# Substitutions in a nanobody against a DUF6457 protein

The target is a DUF6457 domain-containing protein from Actinomycetes.

Target sequence: MSQKHEKSDRDIETAHQWLQTAAAELGVDPGLLRPVIKDLLDLTRDVAHGPSRPAAPLTAFLVGLASGGAIPGGTGQEEAVAVIRERIGRVSGLIRENYGTGAAAEK

Starting nanobody, numbered sequentially along the chain: ELQLVESGGGLVQAGGSLTVSCAASGRTFSINHAGWSRQAPGKERELVAVILSGDSIIYADTVKGRFTISRDNAKNTLYLQMNSLKPEDTAMYYCAAKLRSDLFKWYWGQGTQVTVSG

Every structure here, and every gain, loss or lack of change in binding, is a computational estimate rather than a measurement.

## 1. L52H and W106L

The binder's L52, in CDR2, rests against target A70 and R87. Its W106, in CDR3, covers target A70, I71 and P72 and hydrogen-bonds to the G69 backbone. The pair is predicted to impair binding. The model finds no reliable pose, possibly because leucine lacks both tryptophan's broad ring and its hydrogen-bond donor.

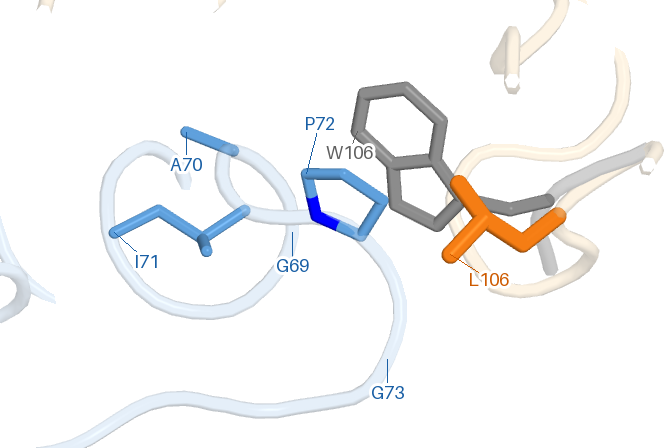
W106L is overlaid on the parent's pose near target G69 to G73, with the old side chain gray, the new one orange and target residues blue. Dashes in these pictures mark polar contacts in a single prediction; the discussion ignores those that don't recur across predictions.

## 2. F29S and D102E

Neither F29 in CDR1 nor D102 in CDR3 touches the target consistently. Together, these substitutions are expected to enhance affinity greatly, and both enter the parent sequence.

The new residues make no lasting contact either. Elsewhere, binder L47 gains target T75, and binder L52 loses target A70 while gaining E86. An indirect effect on loop shape is possible, but the contacts do not explain the size of the gain.

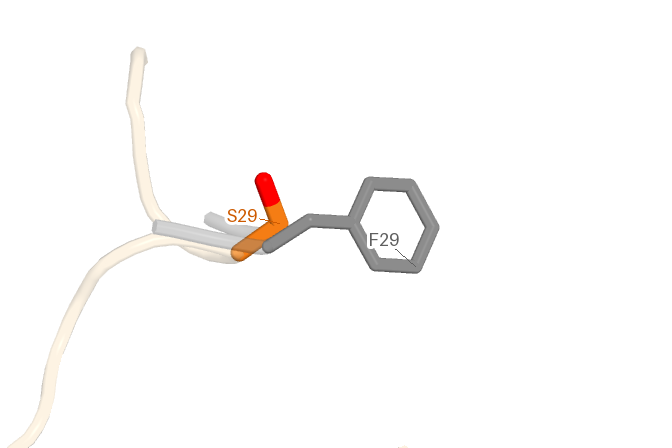
F29S is shown, with no target residue near enough to draw.

## 3. H33D and R100S

In CDR1, H33 lies against target A70, while R100 in CDR3 has no steady partner. This design is much less likely to bind, by the model, and its placement is uncertain. Putting a carboxylate beside alanine's methyl group may cost hydration without supplying a compensating bond.

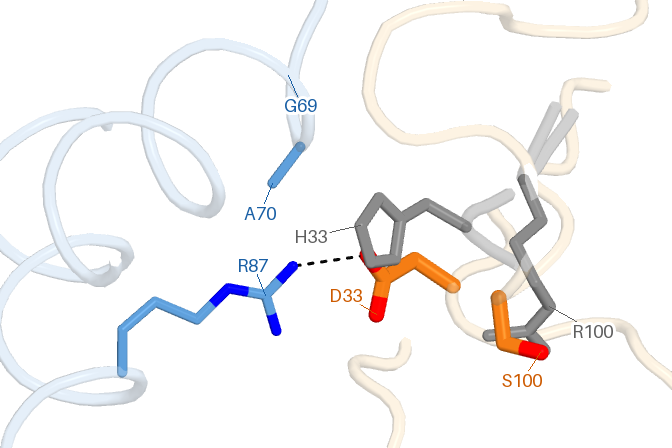
H33D and R100S appear with target G69, A70 and R87.

## 4. S53Y and L103V

S53 in CDR2 hydrogen-bonds to target R87 through both backbone and side chain, and L103 in CDR3 touches target L65. A large reduction in affinity is expected. No dependable pose emerges. Tyrosine probably cannot put its hydroxyl where serine does, and the shorter valine may fall short of L65.

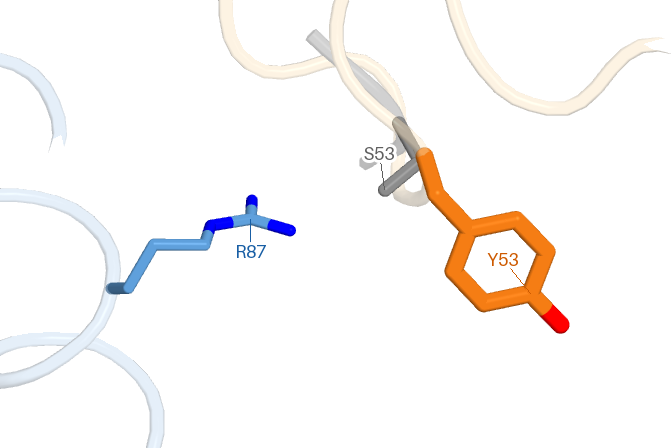
S53Y is shown beside target R87.

## 5. L103P and F104Y

Both CDR3 residues contact target L65, and binder F104 also covers target G68 and G69. The substitutions are predicted to impair binding severely, leaving the contacts unresolved. Proline may distort the loop, or tyrosine's hydroxyl may fit poorly where the ring lies close to the glycine backbones.

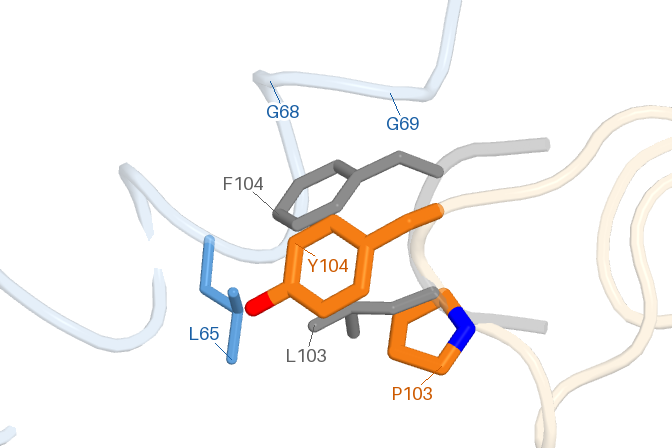
F104Y and L103P appear with target L65, G68 and G69.

## 6. A34P and I57K

A34 in CDR1 and I57 in CDR2 make no persistent target contact. By the model, this variant is far less likely to bind, and it has no trustworthy pose. The cause may be internal: proline removes a backbone hydrogen-bond donor and could displace the neighbouring binder residue H33.

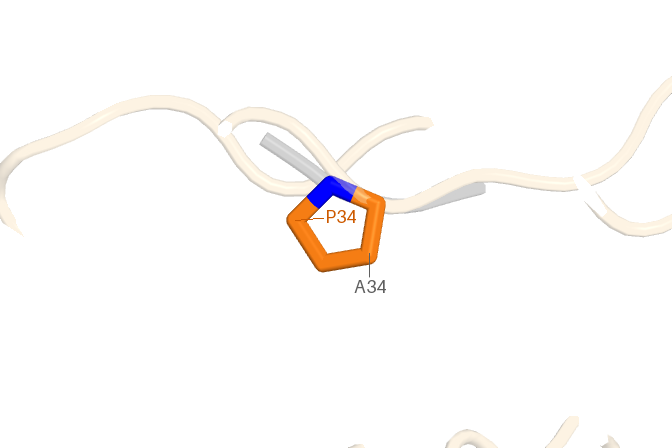
A34P is shown, with no target residue within drawing range.

## 7. S53R and F104P

The binder's S53 holds target R87, while its F104 spans target L65, G68 and G69. Replacing them is expected to reduce affinity sharply. The complex is too uncertain to show new contacts, but arginine could repel R87, and proline gives up the aromatic surface.

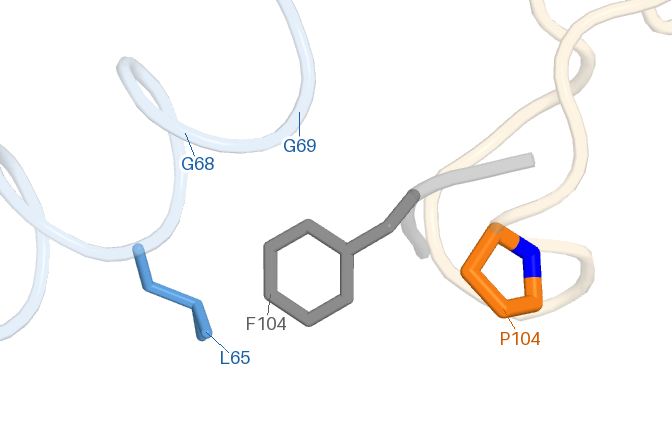
F104P is overlaid on the parent's pose beside target L65, G68 and G69.

## 8. L52F and I58V

These CDR2 residues face a target helix, with binder L52 against E86 and binder I58 against A82 and V83. The pair is predicted to impair binding strongly, and no clear pose results. Both positions stay hydrophobic, so shape may be the issue: phenylalanine could crowd the helix, or valine could leave a gap.

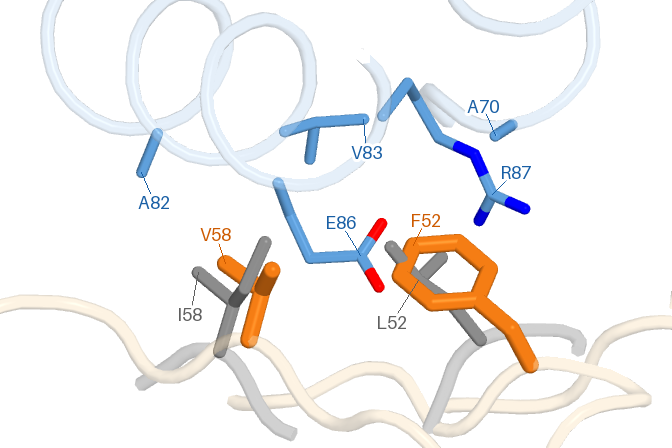
L52F and I58V appear with target A70, A82, V83, E86 and R87.

## 9. H33I and S56Y

Binder H33 touches target A70, and S56 in CDR2 sits against target E86 and hydrogen-bonds to it. The model makes this design much less likely to bind and cannot place it reliably. Tyrosine may be too long to preserve the hydrogen bond, while branched isoleucine may not fit where a flat ring did.

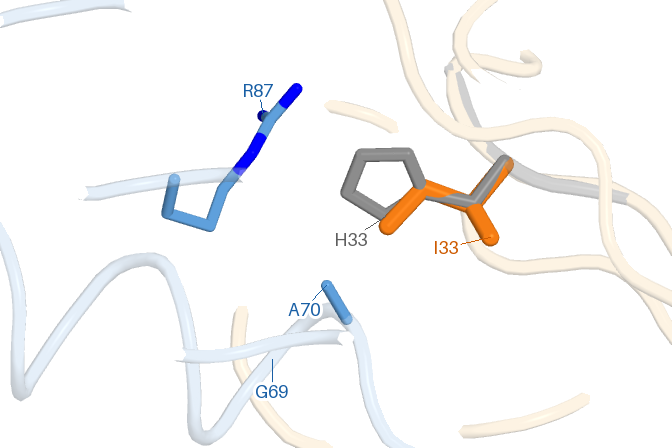
H33I is overlaid on the parent's pose near target G69, A70 and R87.

## 10. G54L and W106L

G54 in CDR2 only grazes target R90, whereas binder W106 engages target G69 through P72. Affinity is expected to fall steeply. As in design 1, leucine at 106 comes with an uncertain pose, and losing glycine's flexibility may also strain CDR2.

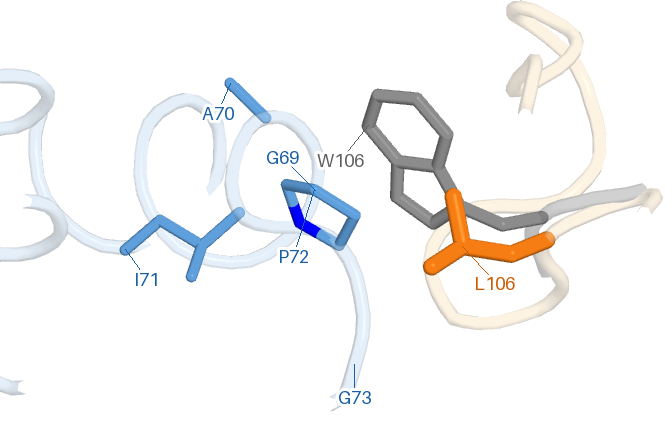
W106L is overlaid on the parent's pose along target G69 to G73.

## 11. V50L and R100S

Neither V50 in CDR2 nor R100 in CDR3 has a steady target partner. This design is predicted to improve binding and becomes the parent sequence.

Binder L50 now reaches target P72, while S100 makes no lasting contact. Leucine's extra carbon plausibly adds hydrophobic packing against the proline ring, although neither substitution is tested alone. Because R100S is tolerated here, H33D becomes the likelier problem in design 3.

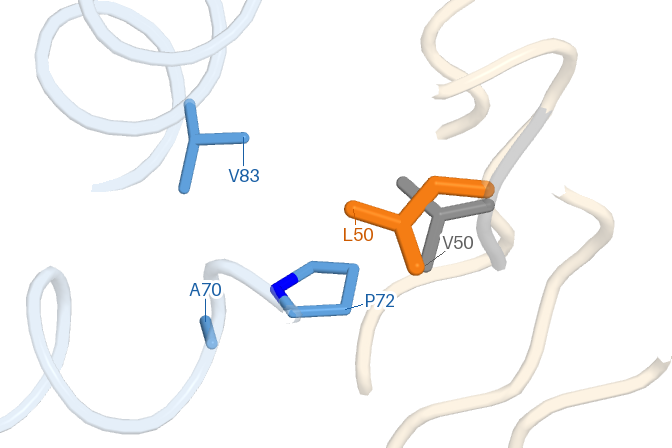
V50L is shown with target A70, P72 and V83.

## 12. S53T and L103P

Binder S53 hydrogen-bonds to target R87, and binder L103 meets target L65. The substitutions are expected to reduce affinity.

T53 keeps the backbone bond to R87 but loses the side-chain bond, perhaps because its methyl group reorients the hydroxyl. P103 leaves L65 and merely brushes target G69, and binder F104 loses target G68. Either loop could account for the decline.

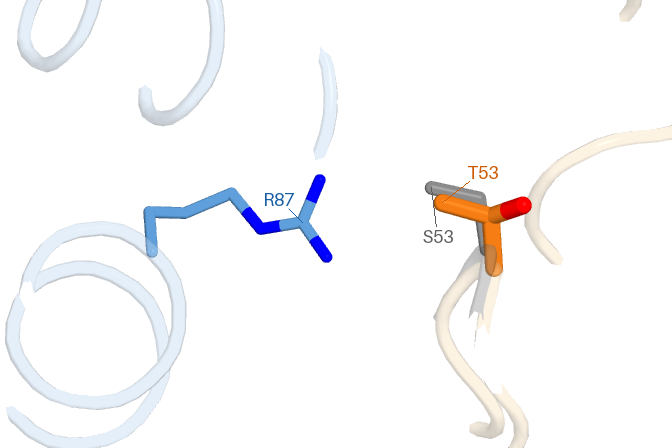
S53T is shown beside target R87.

## 13. L50I and G54E

In the parent sequence, L50 contacts target P72 and G54 skims target R90. The variant is less likely to bind, by the model.

I50 retains the P72 contact. E54 forms a salt bridge with target R87 and lies against R90, but it also approaches the negatively charged target E86, and binder S53 loses its hydrogen bonds to R87. These costs may outweigh the salt bridge, though isoleucine could also contribute.

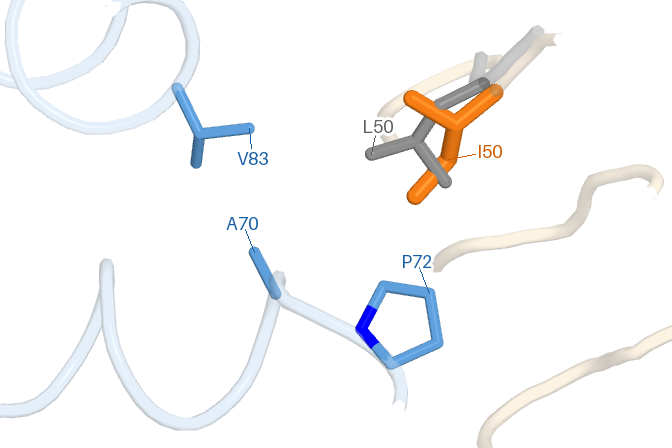
L50I is shown with target A70, P72 and V83.

## 14. A34P and L50V

Binder A34 has no regular target contact, and binder L50 rests on target P72. The pair is predicted to impair binding greatly, with no credible pose. Earlier parent sequences docked with valine at 50, so suspicion falls mainly on the proline shared with design 6.

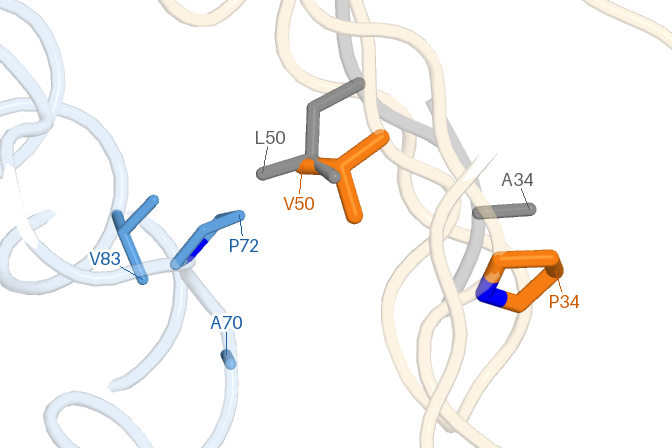
L50V and A34P appear with target A70, P72 and V83.

## 15. L52D and W106F

The binder's L52 lies against target E86, and its W106 bonds to the target's G69 backbone while covering A70 to P72. These changes are expected to reduce affinity substantially. New contacts cannot be assigned, but aspartate may repel E86, and phenylalanine, though aromatic, cannot donate tryptophan's hydrogen bond.

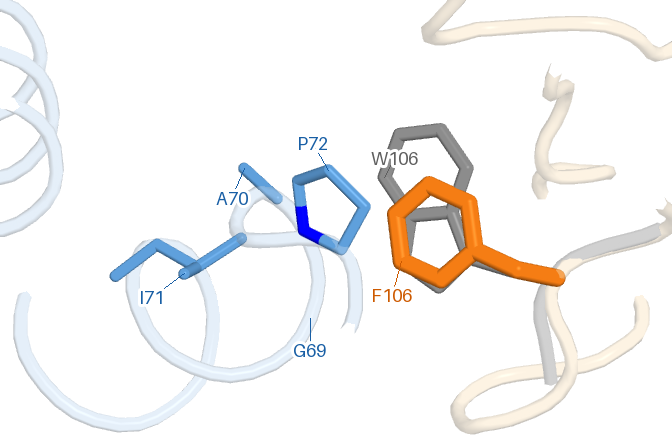
W106F is overlaid on the parent's pose along target G69 to P72.

## 16. L50I and W106I

Binder L50 and W106 both touch target P72, with the tryptophan also engaging G69, A70 and I71. By the model, binding becomes far less likely, and the pose is unresolved. Since I50 keeps its contact in design 13, losing tryptophan is the more probable cause.

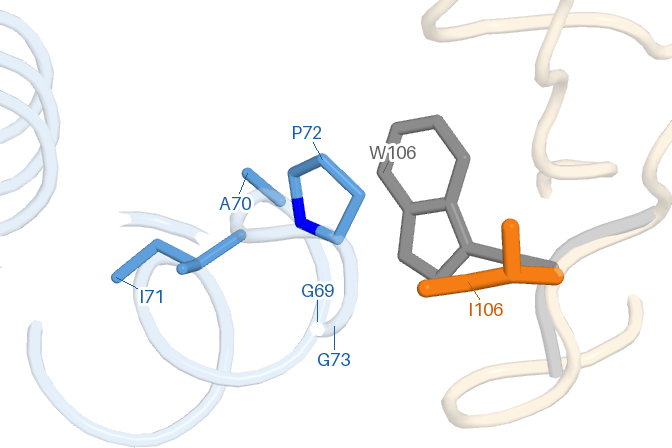
W106I is overlaid on the parent's pose along target G69 to G73.

## What this target wants from a binder

The best sequence is design 11, carrying F29S, V50L, R100S and D102E: ELQLVESGGGLVQAGGSLTVSCAASGRTSSINHAGWSRQAPGKERELVALILSGDSIIYADTVKGRFTISRDNAKNTLYLQMNSLKPEDTAMYYCAAKLSSELFKWYWGQGTQVTVSG

It is predicted to bind much better than the starting nanobody, with moderate confidence in the modelled interface.

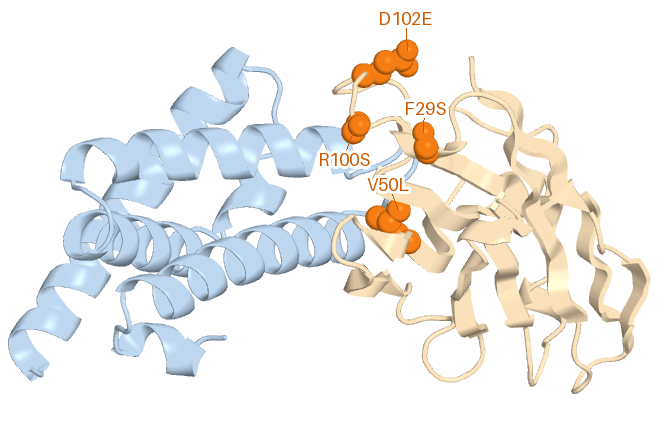
The final complex shows the target in pale blue and the binder in pale orange, with the substituted side chains as orange spheres.

Against the target stretch from L65 to P72, the predictions favor hydrophobic and aromatic binder side chains: leucine at 50 and 103, phenylalanine at 104, histidine at 33, and tryptophan at 106, which also bonds to the target backbone. Along the target helix bearing A82 to R87, they favor aliphatic binder residues L52 and I58, with small serines at 53 and 56 to hydrogen-bond to target R87 and E86. They also favor keeping binder S29 and E102 together, although neither makes steady contact.

The predictions argue against replacing binder W106, placing proline at 34, 103 or 104, enlarging the two interface serines, or adding negative charge at 33, 52 or 54. All substitutions come in pairs, so each single-position preference remains an inference.